Scientist: A tryptophan on a helix stands out at this site on the resolvase/invertase-type recombinase catalytic domain-containing protein from Nocardia farcinica. The target sequence is: MTTAIGYIRQEHAGRDTDQLRALIEACAQRRGLDLAEIYIAELKEFMPLLVLLERMHTVHAQVVIAPTAEHIWSHRRAITEQAEMVIARPEQAWPHRHRWPLPDAVRTW

The starting binder, a nanobody, is: QVQLVESGGGLVQAGGSLRLSCAASRRISSFKIMAWFRQAPGKEREFVAKIRIGDGSTTYGDSVKGRFTISRDKGKNTVYLQMDSLKPEDTAVYYCAATLENIEGLEAFLYDYWGQGTQVTVSS

In silico complex, binder last:
């Protein structure tokens, strides 16, 4: 049984946090995951990634589920070093230790 | 090093047409998605169109659907934006963008590579 943790950043949630929780819960159910908790990073949280990683360790999460990409995309490299990363809508997943292409500096003329 | 360069911008009268080009320093087959965004003064960057390189499928922003066409040259590292029936509200700097990830969505933050932009001005 694979343990998952949900991840919501309040700055991207607006007034629809309950709907975002439901997206994560439905995604975990579709994938047969044991959803241990949903971490909601409050607006004033200075280091939400660090808190997420600590909670992942505490609950032994192997999967992180975000409701949509804006909640997790900036943290994708750090998260996939520790777990599978899942976005619930539209549903898409990246495996543990996915090889992300390194961004090159974009040169313009 | 990846380099995206837009060209084809300029001044055109309302109802006219322009064709923008985006040349890539790498073969575009290594990109998964290429897109056009635009930004008018004082506004946020707006999604215009994207093309998924693997299957050629396209997506358009609502404000340009039916008037703009994104395409690619199979033999070149170039993506195009054909802009027809131009309106003054199409006036903006147009940016080419690309990603190596096959990600859903239309948001600018999903793209890692950006050009410098080309100005399009549509006069009435």
């Amino acid at each position: 049984m694979t343990t998952a943790i949900g991840y919501i950043r309040q700055e991207h949630a607006g007034r629809d946090t309950d709907q975002l929780r439901a997206l994560i819960e439905a995604c975990a159910q579709r994938r047969g995951l044991d959803l241990a908790e949903i971490y909601i990073a409050e607006l004033k949280e200075f280091m939400p990634l660090l808190v997420l990683l600590e909670r992942m360790h505490t609950v032994h999460a192997q999967v992180v589920i975000a409701p949509t990409a804006e909640h997790i995309w900036s943290h994708r490299r750090a998260i996939t070093e520790q777990a599978e990363m899942v976005i619930a809508r539209p549903e898409q997943a990246w495996p543990h230790r996915h090889r992300w292409p390194l961004p090159d500096a974009v040169r313009t003329w | 090093q990846v380099q995206l360069v837009e060209s084809g911008g300029g001044l055109v009268q309302a109802g006219g047409s322009l064709r923008l080009s985006c040349a890539a320093s790498r073969r575009i087959s290594s990109f998964k998605i290429m897109a056009w965004f635009r930004q008018a003064p004082g506004k946020e960057r707006e999604f215009v169109a994207k093309i998924r390189i693997g299957d050629g499928s396209t997506t358009y922003g609502d404000s340009v659907k039916g008037r703009f066409t994104i395409s690619r040259d199979k033999g070149k590292n170039t993506v195009y934006l054909q802009m027809d029936s131009l309106k003054p509200e199409d006036t903006a700097v147009y940016y080419c963008a690309a990603t190596l990830e096959n990600i859903e969505g239309l948001e600018a933050f999903l793209y890692d590579y950006w050009g410098q932009g080309t100005q399009v001005t549509v006069s009435s």

Colleague: That is the target's Trp73, which the binder meets through its CDR3 loop. Numbering runs sequentially along each chain, with no antibody scheme. All structures and binding changes here are computed, not measured. Each round makes substitutions in the parent, the best binder so far.

Scientist: True or false: valine in place of Phe109, asparagine in place of Asp112 and phenylalanine in place of Tyr113 change binding very little.

Colleague: False; predicted binding deteriorates. In the parent, Phe109 rests against target Ala69, Glu70 and Trp73, Asp112 forms a salt bridge with target Arg76, and Tyr113 hydrogen-bonds to the backbone of target Leu102. A ring, a charge and a hydroxyl disappear together, and the variant cannot be placed reliably.

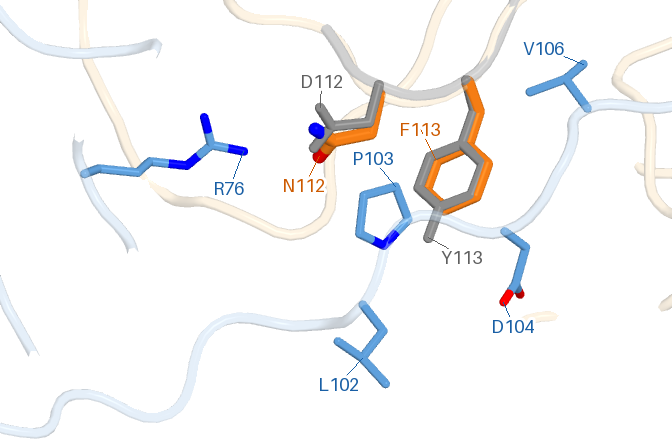
Phenylalanine in place of Tyr113 and asparagine in place of Asp112 on the parent's pose near target Arg76 and Leu102, with old side chains gray, new ones orange and target residues blue. The close-ups each come from a single predicted structure, whose polar contacts are dashed; some don't hold up in repeat predictions, and the text doesn't count them.

Scientist: Do aspartate in place of Asn102 and arginine in place of Asp112 raise, lower or preserve binding?

Colleague: They lower predicted binding, leaving the pose uncertain. The parent's Asn102 makes a backbone hydrogen bond to target Gln92. Arg112 might repel target Arg76, the aspartate's former partner, but either substitution could be responsible.

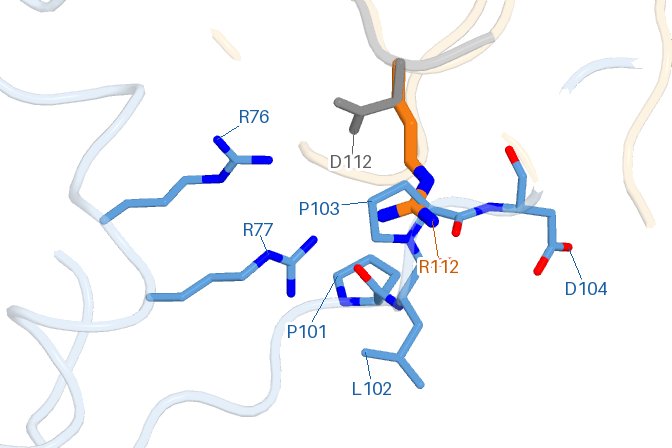
Arginine in place of Asp112, overlaid on the parent's pose near target Arg76 and Arg77.

Scientist: Might methionine in place of Phe109 and arginine in place of Tyr113 weaken binding?

Colleague: No; far better binding is expected, and this becomes the parent. The pose shifts: Met109 lies against target Glu70 and Trp73, and binder Leu110 gains target Ala69. Arg113 loses the tyrosine's hydrogen bond and only grazes target Pro103. Flexible methionine may fit the helical surface more easily, though its effect is not isolated.

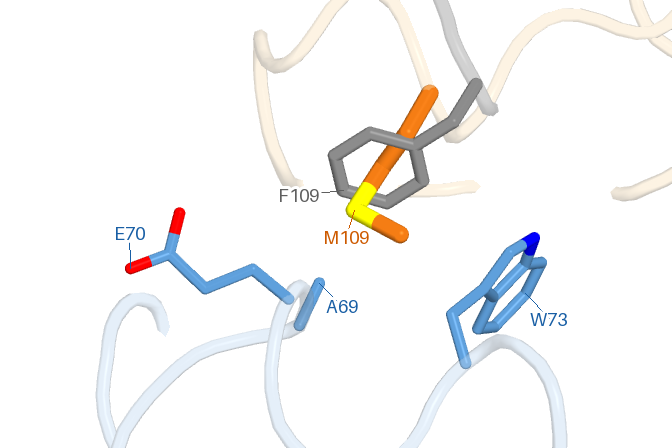
Methionine in place of Phe109, beside target Ala69, Glu70 and Trp73.

Scientist: Is a variant with glycine in place of Asn102, phenylalanine in place of Met109 and phenylalanine in place of Leu110 a downgrade?

Colleague: Yes, a large predicted downgrade, with no dependable pose. Two rigid rings may crowd target Trp73 where methionine and leucine fit, while glycine could loosen the backbone that bonds to target Gln92.

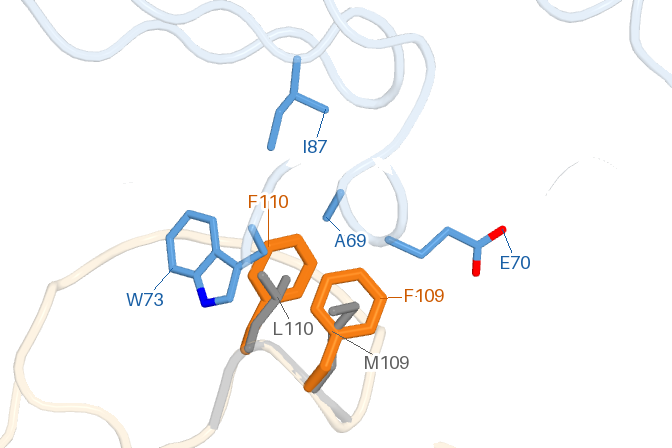
Phenylalanines in place of Met109 and Leu110, on the parent's pose near target Ala69 and Trp73.

Scientist: Which way does affinity move with isoleucine in place of Leu110 and tyrosine in place of Arg113?

Colleague: Downward, in the prediction. Ile110 keeps target Trp73 but loses Ala69, and Tyr113, like arginine, only brushes target Pro103. Binder Glu101 loses a hydrogen bond to target His98. Other contacts form, including binder Asp112's salt bridge to target Arg76, so the explanation is incomplete.

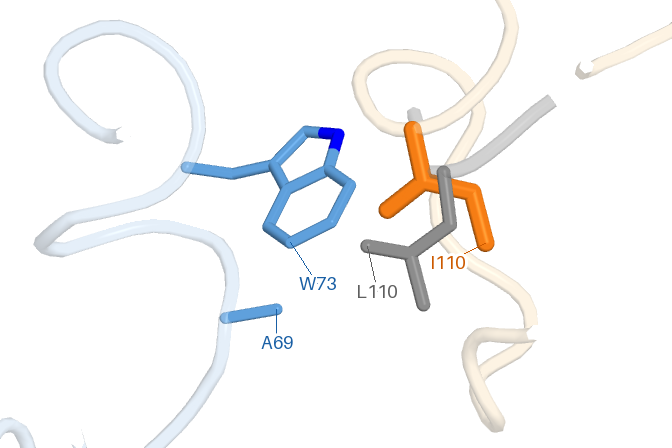
Isoleucine in place of Leu110, beside target Ala69 and Trp73.

Scientist: True or false: phenylalanine in place of Gly105, alanine in place of Leu110 and tyrosine in place of Arg113 make little difference.

Colleague: False; predicted binding improves, and all three carry forward. Gly105 hardly reaches target Pro90, whereas Phe105, in a shifted pose, covers target Ala69, Trp73, Ile87 and Pro90. Ala110 gives up most of leucine's contact. The ring plausibly buries this nonpolar patch while alanine makes room.

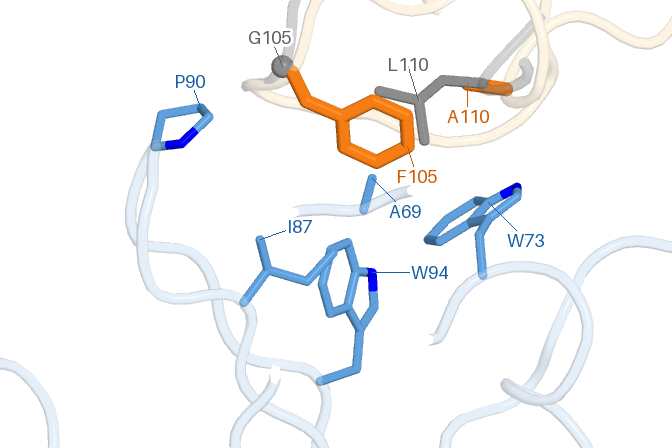
Phenylalanine in place of Gly105 and alanine in place of Leu110, with target Ala69, Trp73, Ile87 and Pro90.

Scientist: Do histidine in place of Ser30, isoleucine in place of Leu100 and lysine in place of Phe105 raise, lower or preserve binding?

Colleague: They lower predicted binding sharply, and no convincing pose emerges. The parent's Ser30 has no steady contact, and its Leu100 leans on target Pro101. A charge on the nonpolar patch seems costly, but lysine cannot be singled out.

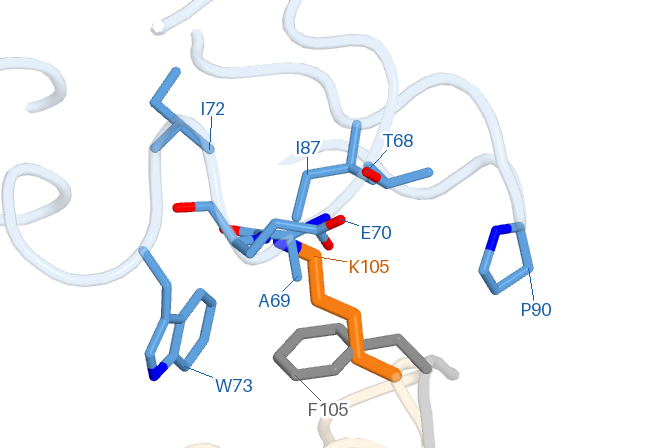
Lysine in place of Phe105, on the parent's pose near target Trp73, Ile87 and Pro90.

Scientist: Might valine in place of Asn102 and tryptophan in place of Tyr113 give poorer binding?

Colleague: No; similar binding is expected, and the parent stays. Val102 keeps the hydrogen bond to target Gln92, which uses the backbone and needs no amide side chain. Trp113 sits more fully against target Pro103 and reaches Val106, without evident benefit.

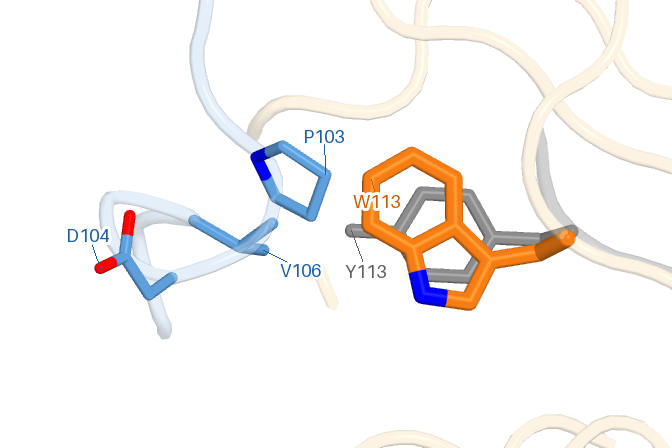
Tryptophan in place of Tyr113, beside target Pro103, Asp104 and Val106.

Scientist: Should tyrosine in place of Ile28 with arginine in place of Ser30 count as a downgrade?

Colleague: No, a predicted upgrade, and both CDR1 substitutions join the parent. Tyr28 trades isoleucine's packing against target Val106 for a light touch on target Asp104. Arg30 hydrogen-bonds to the backbone of target Leu102, where serine has no lasting contact, so its longer reach may explain the gain.

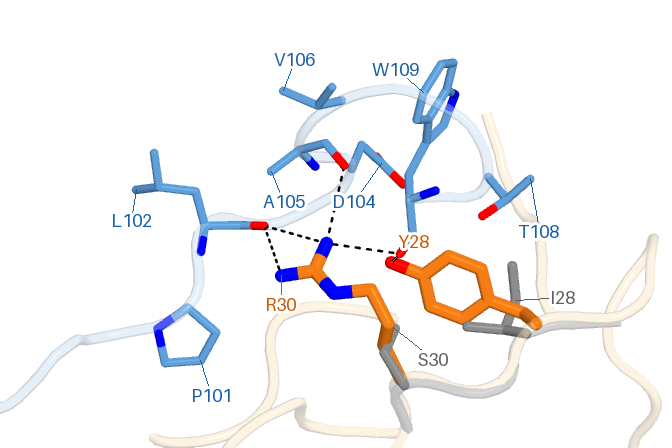
Arginine in place of Ser30 and tyrosine in place of Ile28, near target Leu102, Asp104 and Val106.

Scientist: Where does affinity go with phenylalanine in place of Leu100 and isoleucine in place of Ala110?

Colleague: Steeply downward, as modelled, without a trustworthy pose. In this parent, Leu100 meets target Pro101 and Ala110 meets target Trp73. Both replacements are bulkier, so either might overfill its space.

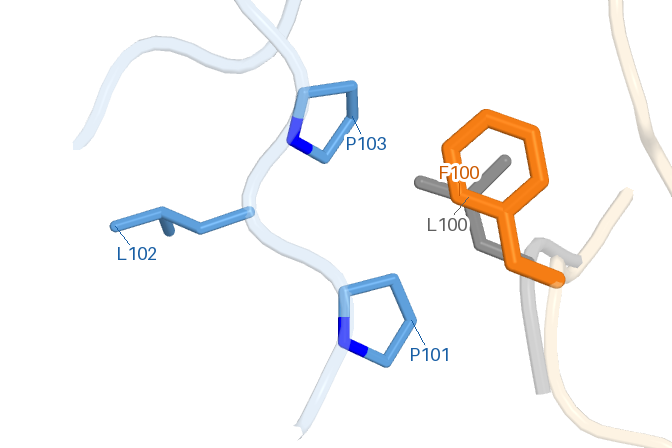
Phenylalanine in place of Leu100, near target Pro101, Leu102 and Pro103.

Scientist: True or false: aspartate in place of Asn102 and phenylalanine in place of Ile103 hardly alter binding.

Colleague: False; predicted binding deteriorates greatly. Yet Asp102 retains the backbone bond to target Gln92, and Phe103, like isoleucine, contacts target Trp73. The contacts do not explain this loss.

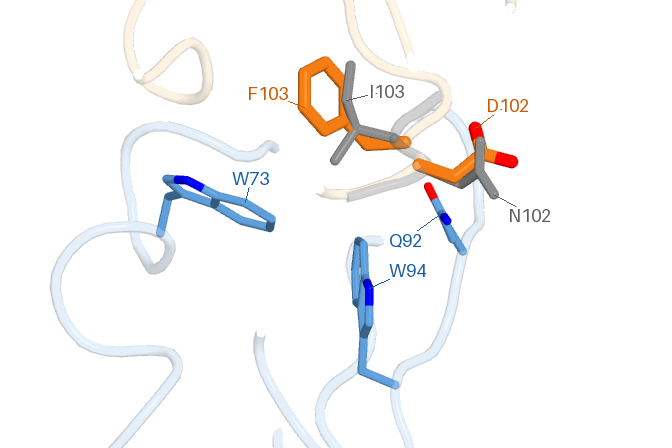
Phenylalanine in place of Ile103 and aspartate in place of Asn102, with target Trp73, Gln92 and Trp94.

Scientist: Do glutamine in place of Tyr28 and asparagine in place of Glu101 raise, lower or preserve binding?

Colleague: They preserve predicted binding, so the parent remains. Gln28 gains a hydrogen bond to target Asp104. Asn101 loses glutamate's bonds to target Trp94 and His98, but keeps target Trp100 and adds Trp73 and Pro101. These exchanges may cancel out.

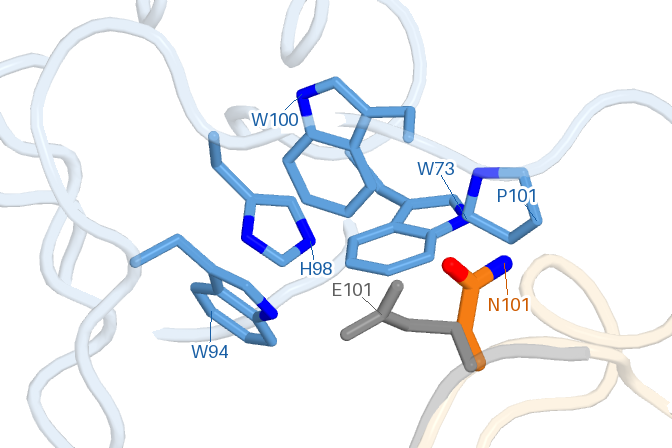
Asparagine in place of Glu101, among target Trp73, Trp94, His98 and Trp100.

Scientist: Might glycine in place of Phe105 and leucine in place of Ala110 weaken binding?

Colleague: Yes, poorer binding is expected. Leu110 regains target Ala69, but Gly105 merely skims target Pro90, and binder Asp112 loses contact with target Pro103. Since binder Tyr113 stays, this reversal supports Phe105 and Ala110 as a pair.

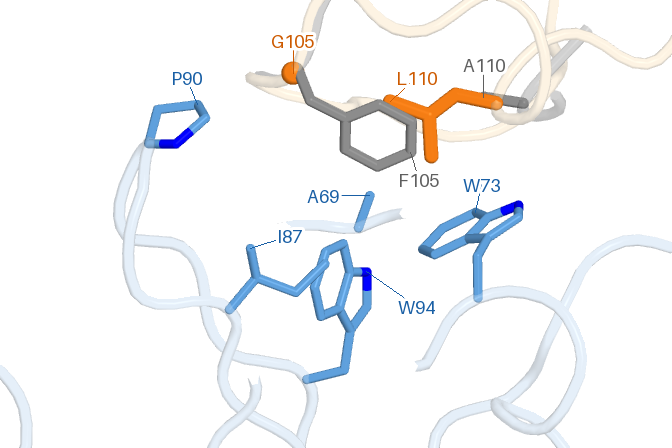
Glycine in place of Phe105 and leucine in place of Ala110, with target Ala69, Trp73 and Pro90.

Scientist: Do isoleucine in place of Tyr28, proline in place of Glu104 and phenylalanine in place of Met109 amount to a downgrade?

Colleague: Yes, a severe predicted downgrade, with the pose unresolved. The parent's Glu104 lies against target Pro90 and Gln92, making a backbone hydrogen bond to the latter. Proline restricts the backbone and lacks an amide hydrogen, so it could disrupt this. Phe109 might also fit target Trp73 less well than methionine.

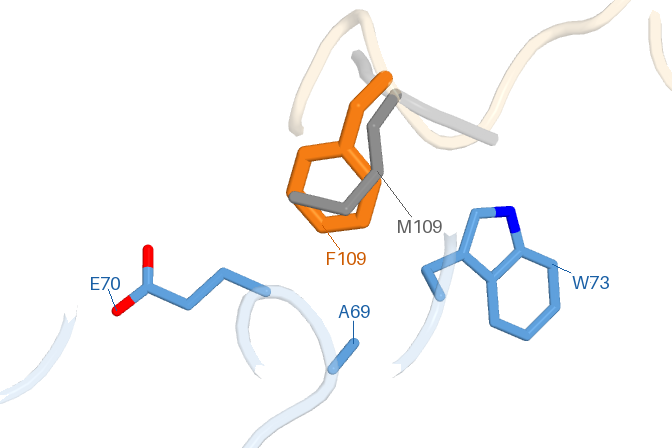
Phenylalanine in place of Met109, near target Ala69, Glu70 and Trp73.

Scientist: Which direction does affinity take with serine in place of Glu101 and tyrosine in place of Phe105?

Colleague: Far downward, by prediction, and placement is unreliable. Serine may be too short to keep glutamate's bonds or offer asparagine's packing. Tyrosine could bury a hydroxyl in the nonpolar patch around target Ile87.

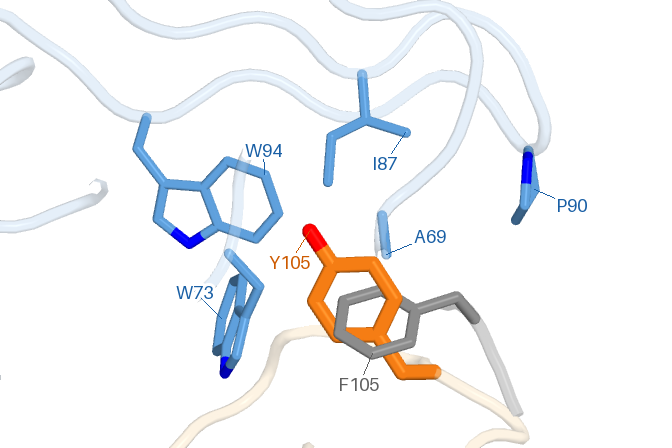
Tyrosine in place of Phe105, on the parent's pose near target Trp73, Ile87 and Pro90.

Scientist: True or false: phenylalanine in place of Tyr28, isoleucine in place of Leu100 and aspartate in place of Glu104 change little.

Colleague: False; computed binding falls sharply, conservative as they look. Phe28 settles against target Asp104, and Ile100 keeps target Pro101. The binder's shorter aspartate holds target Gln92 but loses Pro90. Binder Glu101 trades its bonds to target Trp94 and His98 for Trp73 packing and an Arg76 salt bridge, while binder Asp112 leaves target Pro103. The disturbance seems to spread along the loop.

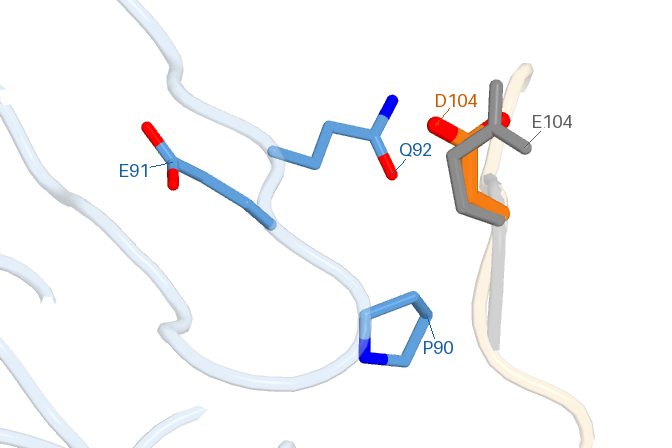
Aspartate in place of Glu104, beside target Pro90, Glu91 and Gln92.

Scientist: Do isoleucine in place of Tyr28, isoleucine in place of Thr99 and aspartate in place of Glu104 raise, lower or preserve binding?

Colleague: They lower predicted binding greatly, with no credible pose to inspect. Shortening binder Glu104 may again cost contact with target Pro90. The parent's Thr99 has no stable target contact, though it might help shape the loop.

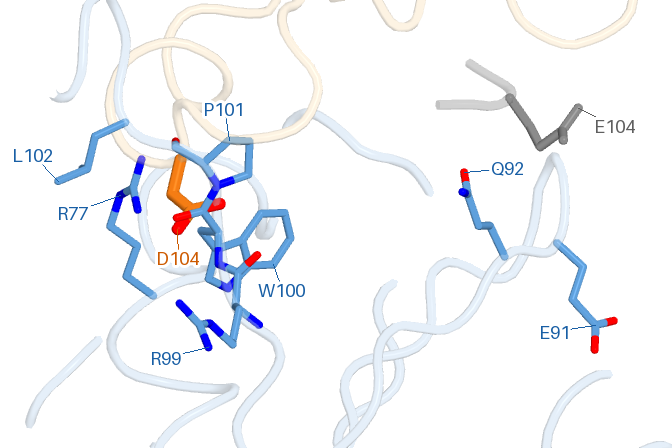
Aspartate in place of Glu104, overlaid on the parent's pose with target Glu91 and Gln92.

Scientist: Which design comes out best overall?

Colleague: The one carrying Tyr28, Arg30, Phe105, Met109 and Ala110. Its interface is confidently modelled, and it is predicted to bind far better than the start. Its sequence is: QVQLVESGGGLVQAGGSLRLSCAASRRYSRFKIMAWFRQAPGKEREFVAKIRIGDGSTTYGDSVKGRFTISRDKGKNTVYLQMDSLKPEDTAVYYCAATLENIEFLEAMAYDYWGQGTQVTVSS

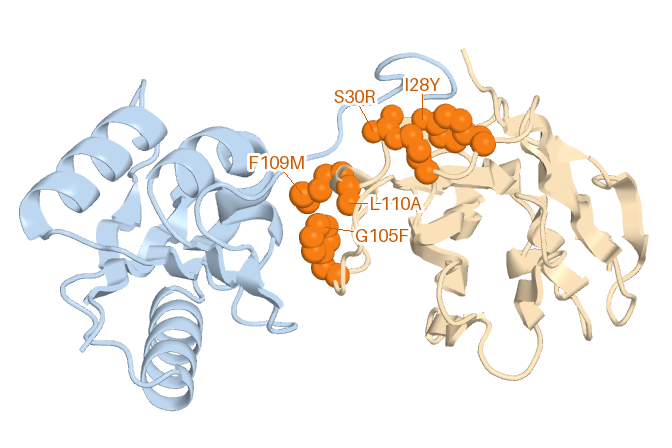
The whole final complex, with the target pale blue, the binder pale orange and side chains that differ from the start as orange spheres.

Scientist: So what does this target want from a binder?

Colleague: The predictions favor closely fitted nonpolar side chains around target Trp73: on the binder, phenylalanine at 105 paired with a small alanine at 110, flexible methionine at 109 and isoleucine at 103. Binder positions 102 and 104 make backbone bonds to target Gln92, with asparagine or valine acceptable at the first and glutamate's length apparently useful at the second. Binder Leu100, Glu101 and Arg30 engage the target loop from His98 to Leu102 through packing and hydrogen bonds, while binder positions 28 and 113 seem more tolerant.

The predictions disfavor binders with lysine or tyrosine at 105, aspartate at 102 or 104, proline at 104, isoleucine at 100, or extra bulk at 100, 103 or 110. Each of those comes with other substitutions, so the individual warnings remain inferences.